# Substitutions in a minibinder against a PIN-family toxin

Target, a putative PIN-family toxin component of a toxin-antitoxin system: MGAVTKVVIDTNVFISAFGWDGKPEAVLSLMEQRKIVNCITNDIYSELQRVVACPKLKFSPTLQVNILEFVFSWSSFVQPKETVAVIADDPDDDKILACAIAANASAIISGDPHLLSLGSYRSIPIMTPAQFLEHKH

Starting minibinder, 70 residues: MSEEYMERILENAKRIVETLPSSEENQEEAYRLRERLRKAVKDDDPEEALKLYIELNNVMFKIFEESREQ

Structure prediction before any mutation:
Amino acid sequence: MGAVTKVVIDTNVFISAFGWDGKPEAVLSLMEQRKIVNCITNDIYSELQRVVACPKLKFSPTLQVNILEFVFSWSSFVQPKETVAVIADDPDDDKILACAIAANASAIISGDPHLLSLGSYRSIPIMTPAQFLEHKH
Amino acid sequence: MSEEYMERILENAKRIVETLPSSEENQEEAYRLRERLRKAVKDDDPEEALKLYIELNNVMFKIFEESREQ
């Protein structure tokens, strides 16, 4: 049983995991242990670069680098081949869905109510970090 | 930025440049950015370090794309 669980982690999960006390959340620990593989696209990573720089977050330059380097080092970059236009109110969520399809991911991990309200997309379940940790075997 | 974390960043970038096939232009740009980043951290200039880190990451993306095309 050598298959590694591939996931797509929404940007807000990384922000939340680092922003409160600078320590990775349990899901990020699974990435460091190589028990899951986060899949990401260049577009999602570029969004992360912009989000960590948002002035209202008040993240220091050092914290911004820490977040960006963690995601860069522990993620697998994939190339989406199709455009997704499912969520009319939030095109950034469509990028998450497109990434999940391109990666053939086993789960999408997010705290965003718009994504969570879908429940799943093309048989890929969408869940919170807490839900993922409870159902991961 | 702690010196330990900076060393990890610089070592990862060095490994990418030395192990993946890529254009000489992108390799030279990555080298220049690594040296400027080291200096910004030594000078305790975290705003410059962040700027240079982002630029270095973008060049490393170009190197990754070039290596995949081979």

The site is mostly helical. One stretch of the target presents N42, Y45 and Q49. Another runs from P61 to S73, setting the acidic E69 among the nonpolar V65, L68 and F72, and a loop follows with F77, V78 and Q79. The binder meets this surface with helices 1 and 3.

Every structure and binding effect described here is computed, not measured.

## Trial 1: R68W

Binder R68, at the end of helix 3, rests against target Q79. R68W is expected to improve binding greatly, and becomes the running best. The tryptophan spreads over target F77, V78 and Q79, probably because a broad ring covers this partly nonpolar loop better than a flexible, charged chain does. Helix 1 also gains polar contacts, including a hydrogen bond from binder N12 to target S73.

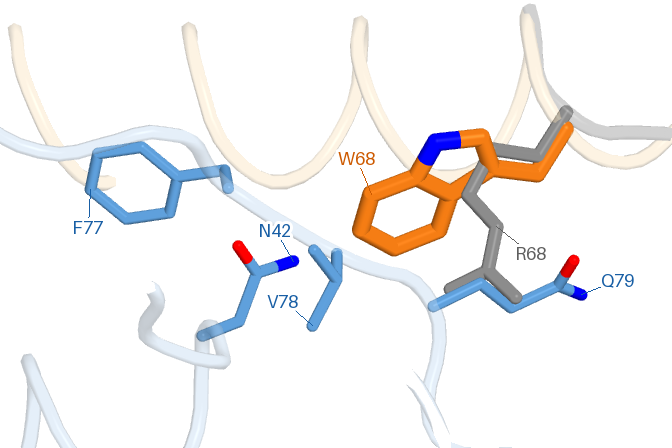
R68W beside target F77, V78 and Q79, with the old side chain in gray laid onto the new pose, the new one in orange and target residues in blue. These views use one predicted model apiece and draw its polar contacts as dashes; a bond that most other predictions lack is treated as absent in the text.

## Trial 2: N12H+N58S

Binder N12 in helix 1 hydrogen-bonds to target S73, and N58 in helix 3 only grazes target Q49. Consider N12H+N58S, which tends to improve predicted binding and is carried forward. H12 lies against target F72, S58 has no lasting partner, and binder Y53 regains hydrogen bonds to target E69 that lapsed in trial 1. Ring contact with F72 may help, but neither substitution is tested alone.

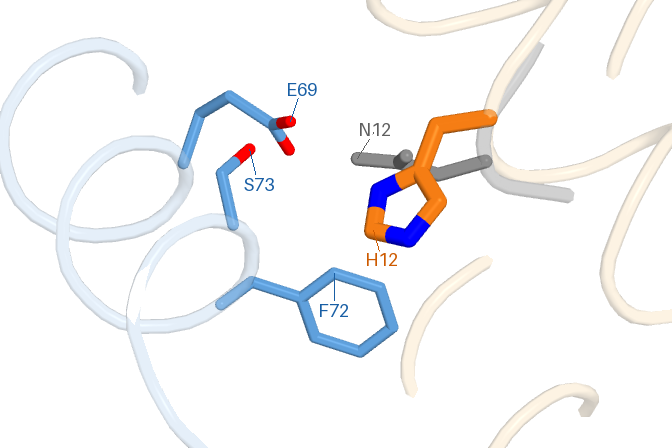
N12H with target E69, F72 and S73.

## Trial 3: A13R+F61L

Binder A13 in helix 1 makes no stable contact, while F61 in helix 3 touches target N42 and Y45. With A13R+F61L, predicted binding improves, and both join the running best. R13 forms a salt bridge with target E69 and leans on F72. L61 keeps the old partners, reaches target F77 and hydrogen-bonds to N42 through its own backbone. Charge pairing, a better fit of the smaller leucine, or both could account for the gain.

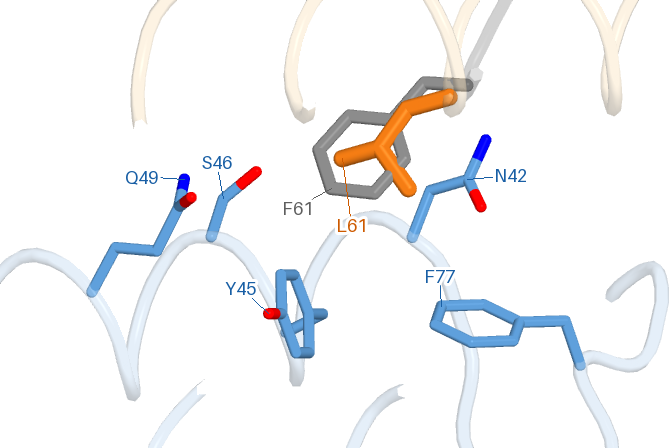
F61L with target N42, Y45 and F77.

## Trial 4: L50Y+F64Y

In helix 3, binder L50 touches target P61 and Q64, and binder F64 touches target F72 and F77. L50Y+F64Y is expected to leave binding about as it is, so the running best stands. Y50 adds target V65 and a hydrogen bond to Q64, whereas Y64 keeps only target F77. The changes may offset each other, or each may matter little.

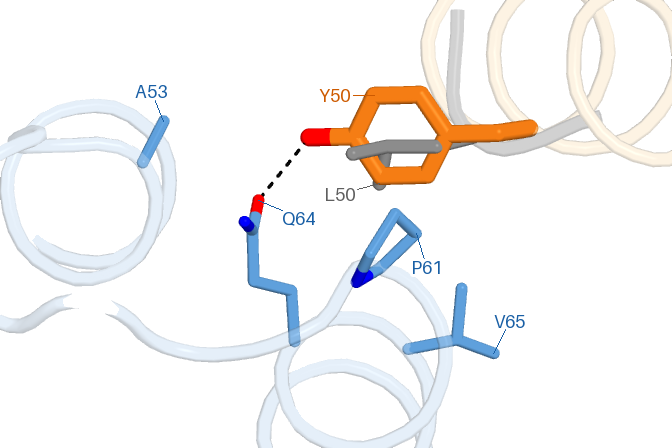
L50Y with target P61, Q64 and V65.

## Trial 5: Y53A

Binder Y53, in helix 3, lies across target V65, L68 and E69, hydrogen-bonding to both the side chain and backbone of E69. Consider Y53A, which worsens predicted binding sharply and is dropped. Alanine only brushes target V65 and E69. Removing the ring likely leaves a nonpolar patch uncovered in the middle of the interface.

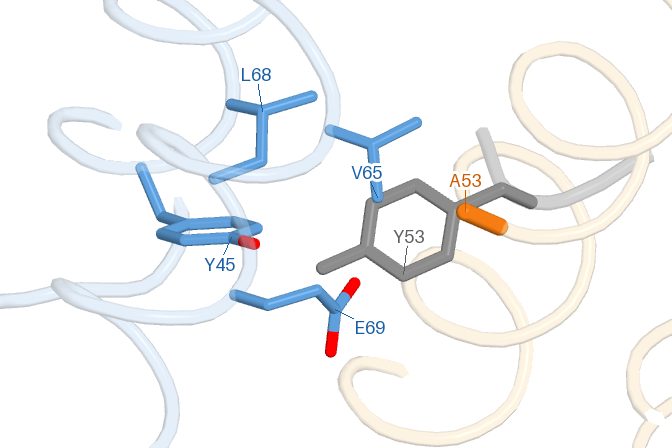
Y53A with target V65, L68 and E69.

## Trial 6: I9K+E47V

Binder I9 in helix 1 touches target E69, and E47, early in helix 3, touches target P61. As for I9K+E47V, modelled binding is essentially unaffected, and the pair is not kept. K9 stays against target E69 without forming a salt bridge and adds a hydrogen bond to S73, while V47 hardly reaches target P61. Losses elsewhere, including binder H12's contact with target F72, may cancel any gain.

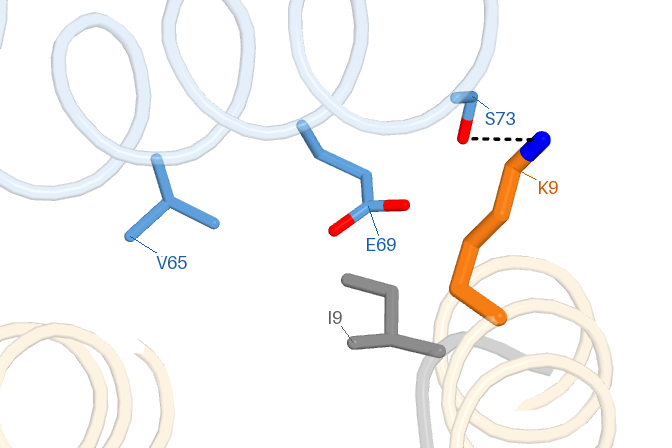
I9K with target V65, E69 and S73.

## Trial 7: L50Y

Binder L50, against target P61 and Q64, now changes alone. L50Y is expected to leave binding much the same, and leucine stays. Tyrosine again adds target V65 and a hydrogen bond to Q64, but binder P46 loses target P61 and binder E65 loses its bond to target N42. The larger ring seems to trade one set of contacts for another.

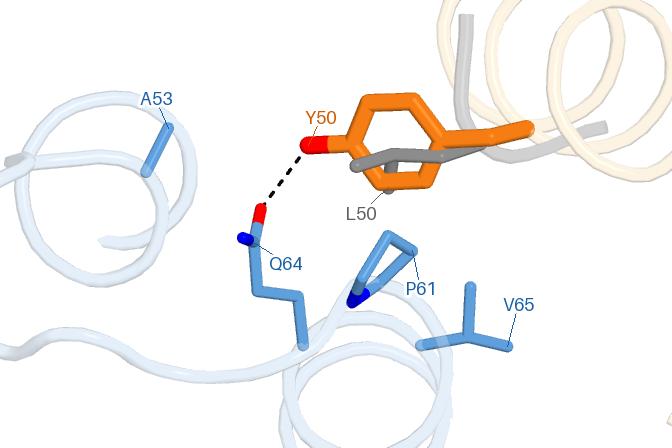
L50Y beside target P61, Q64 and V65.

## Trial 8: H12P+Y53Q

Binder H12 touches target F72, and binder Y53 spans target V65, L68 and E69. Consider H12P+Y53Q, which makes computed binding far weaker and is discarded. P12 has no consistent contact, and Q53 retains hydrogen bonding to target E69 but none of the nonpolar coverage. Proline may also distort helix 1, so the loss cannot be assigned to either substitution.

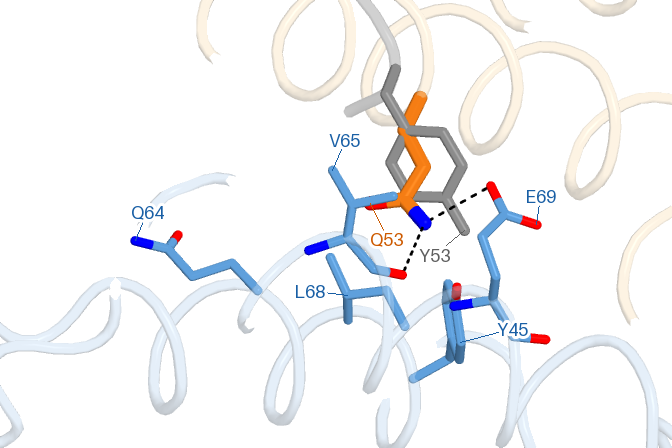
Y53Q with target V65, L68 and E69.

## Trial 9: Y53I

Binder Y53 offers target V65, L68 and E69 both ring surface and a hydroxyl. With Y53I, predicted binding suffers, and the running best keeps tyrosine. Isoleucine touches only target V65. The penalty is smaller than with alanine, suggesting that nonpolar bulk helps but that this short, branched chain replaces the ring only in part.

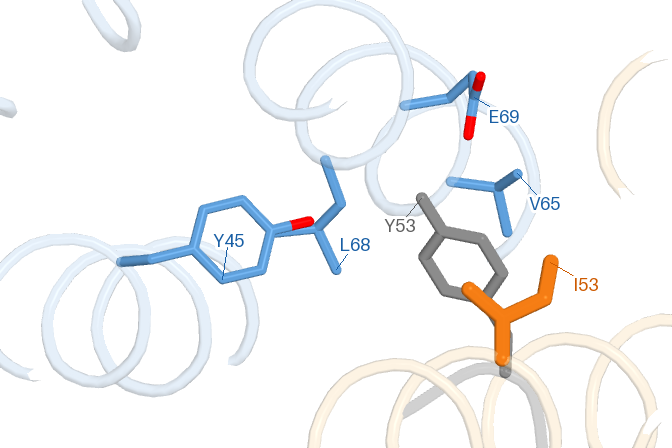
Y53I with target V65, L68 and E69.

## Trial 10: Y5P+L50Y

Binder Y5, early in helix 1, hydrogen-bonds to target N66, and binder L50 meets target P61 and Q64. Y5P+L50Y is expected to make little difference to binding, and is not adopted. P5 loses hold of the target, while Y50 repeats its earlier contacts. Since L50Y alone is neutral, the bond to target N66 appears dispensable.

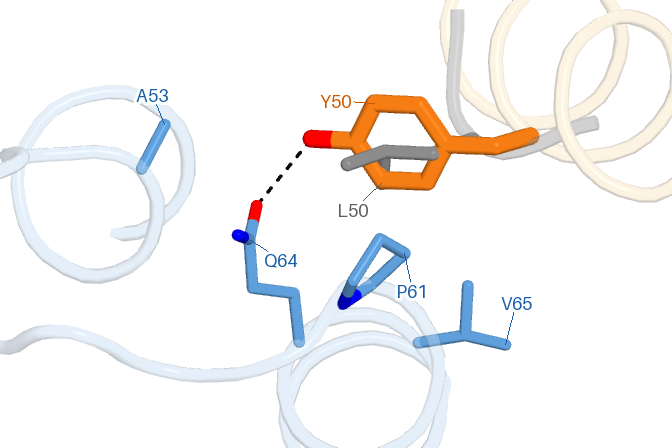
L50Y near target P61, Q64 and V65.

## Trial 11: I16L+E65Y

Binder I16 in helix 1 touches target F72, and E65 in helix 3 hydrogen-bonds to target N42. Consider I16L+E65Y, which tends to leave predicted binding alone and does not replace the running best. L16 still meets target F72, as might be expected of a similar aliphatic chain. Y65 only skims target N42, a loss perhaps balanced by a new hydrogen bond from the binder's own E69 to target Q79.

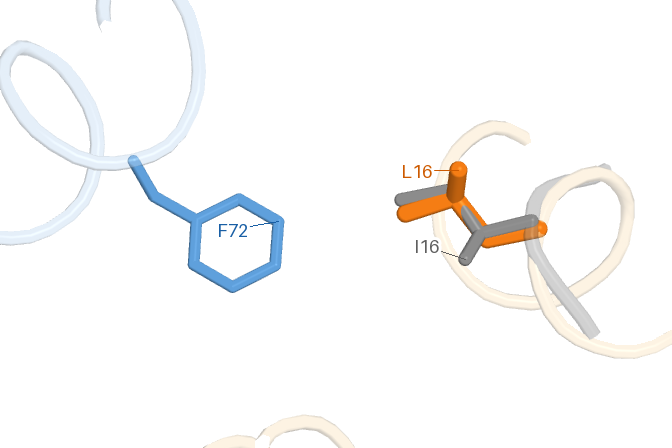
I16L with target F72.

## Trial 12: E47F+W68Y

Binder E47 touches target P61, and binder W68 now covers target N42, F77, V78 and Q79. On the matter of E47F+W68Y, computed binding is about unchanged, so neither is kept. F47 remains on target P61. Y68 covers less than tryptophan but touches target Q79 and hydrogen-bonds to the backbone of F77, suggesting that another aromatic residue can serve at this loop.

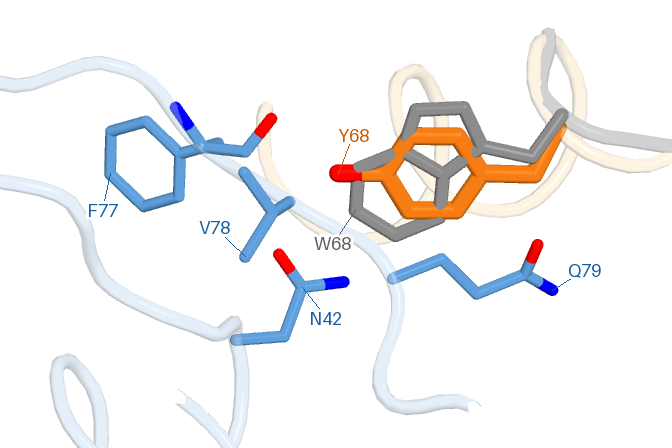
W68Y with target N42, F77, V78 and Q79.

## Trial 13: I9H+W68N

Binder I9 sits against target E69, and binder W68 against target N42 and the loop. I9H+W68N is expected to weaken binding, and is set aside. H9 keeps its contact and adds a hydrogen bond to target E69, while N68 reaches only target Q79. Lost loop coverage is the likelier cause, in line with trial 1, although I9H may contribute.

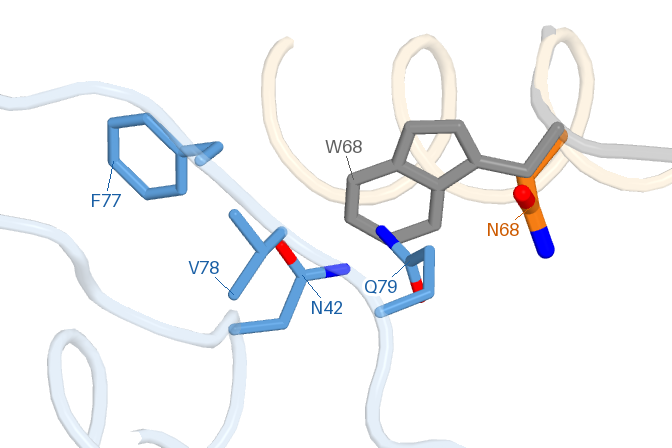
W68N with target N42, F77, V78 and Q79.

## Trial 14: M60K

Binder M60, in helix 3, lies against target F72. Consider M60K, which worsens modelled binding greatly and is dropped. Lysine scarcely meets F72, and binder H12 loses that ring too. Methionine and lysine are similar in length, so the likely cost is placing a charge in the nonpolar cluster around target F72.

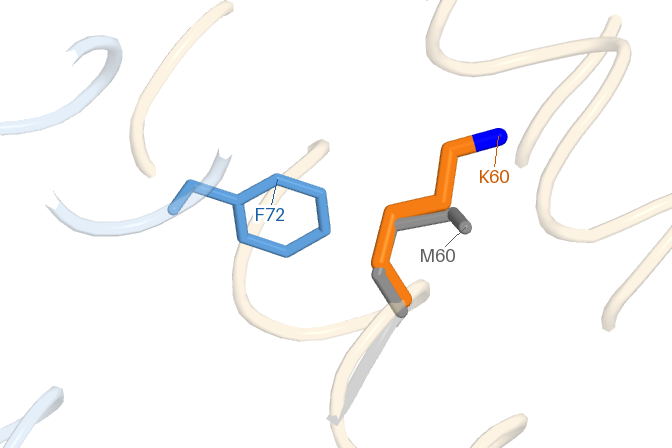
M60K with target F72.

## Trial 15: Y5E+Y53M

Binder Y5 bonds to target N66, and binder Y53 covers target V65, L68 and E69. With Y5E+Y53M, predicted binding is largely unaffected, and the running best stands. E5 has no lasting contact, and M53 touches only target V65, just as isoleucine does. The contacts do not explain why this pair is tolerated, though a flexible nonpolar chain may fill the space better than a branched one.

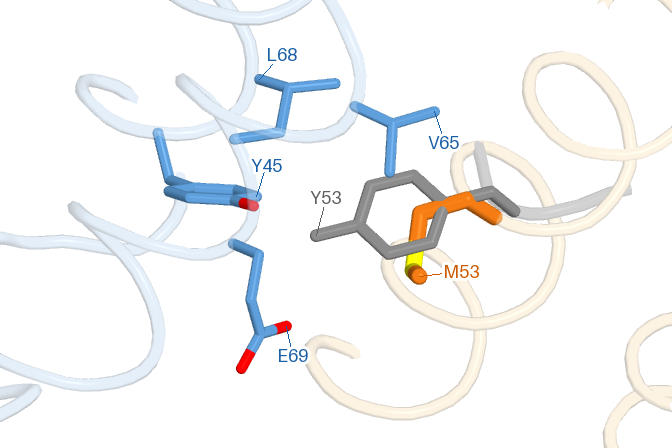
Y53M with target V65, L68 and E69.

## Trial 16: Y5T+Y53E

The same binder tyrosines change, Y5 at target N66 and Y53 at target V65, L68 and E69. Y5T+Y53E is expected to weaken binding, and is not kept. T5 makes no stable contact. E53 touches target V65 and E69, bringing two negative charges close together. Repulsion is a plausible cause, given that other trials tolerate losing Y5, but the pair does not isolate it.

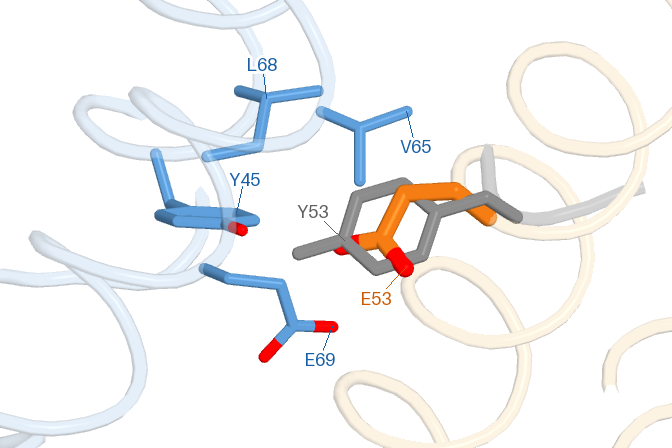
Y53E with target V65, L68 and E69.

## Trial 17: L50I+Y53R

Binder L50 meets target P61 and Q64, one helical turn from binder Y53 on target V65, L68 and E69. Consider L50I+Y53R, which makes predicted binding much weaker and is discarded. I50 touches target P61 and V65. R53 touches target V65 and forms a salt bridge with E69 but loses L68, and binder M1, Y5 and P46 also lose contacts. Charge pairing apparently fails to make up for these losses, though L50I may share responsibility.

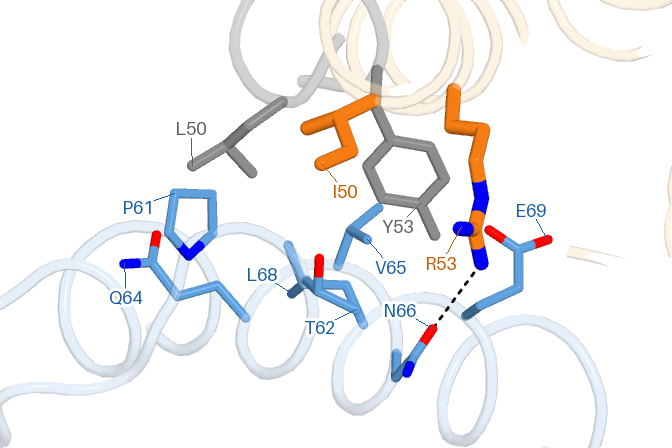
L50I+Y53R with target P61, Q64, V65, L68 and E69.

## The resulting design

The overall best is the design from trial 3, carrying N12H+A13R+N58S+F61L+R68W. It is predicted to bind far better than the start, and its interface is modelled with confidence.

Final sequence: MSEEYMERILEHRKRIVETLPSSEENQEEAYRLRERLRKAVKDDDPEEALKLYIELNSVMLKIFEESWEQ

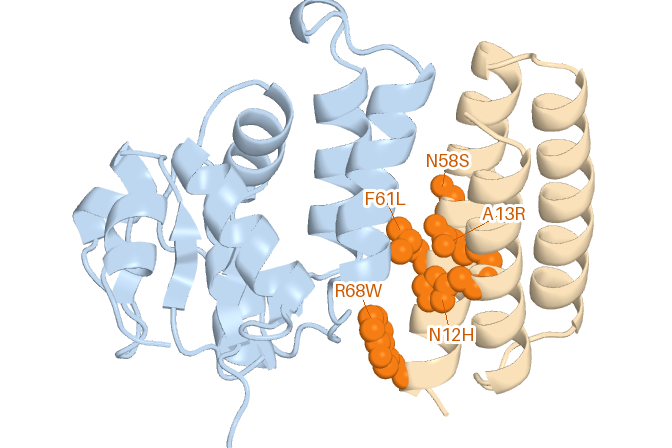
The whole final complex, with the target in pale blue, the binder in pale orange and side chains that differ from the start as orange spheres.

## What this target wants from a binder

The predictions favor an interface carried by binder positions 53, 60 and 68. Position 53 prefers tyrosine across target V65, L68 and E69, with methionine tolerated in one pairing. Position 60 suits a nonpolar chain such as methionine against target F72. Position 68 prefers a large aromatic on the target's F77 to Q79 loop: tryptophan, or possibly tyrosine.

Around these, the favored design has binder H12 and R13 at target F72, R13 also paired with target E69, and L61 against target N42, Y45 and F77, although these gains come only from paired substitutions. Binder positions 5, 47 and 50 appear more forgiving.

The predictions argue against alanine or isoleucine at binder position 53 and lysine at 60. With the less certain evidence of pairs, they also disfavor glutamine or a charge at 53, a small polar residue at 68 and proline at 12. Overall, they reward covering the target's nonpolar surface more reliably than adding a hydrogen bond or salt bridge.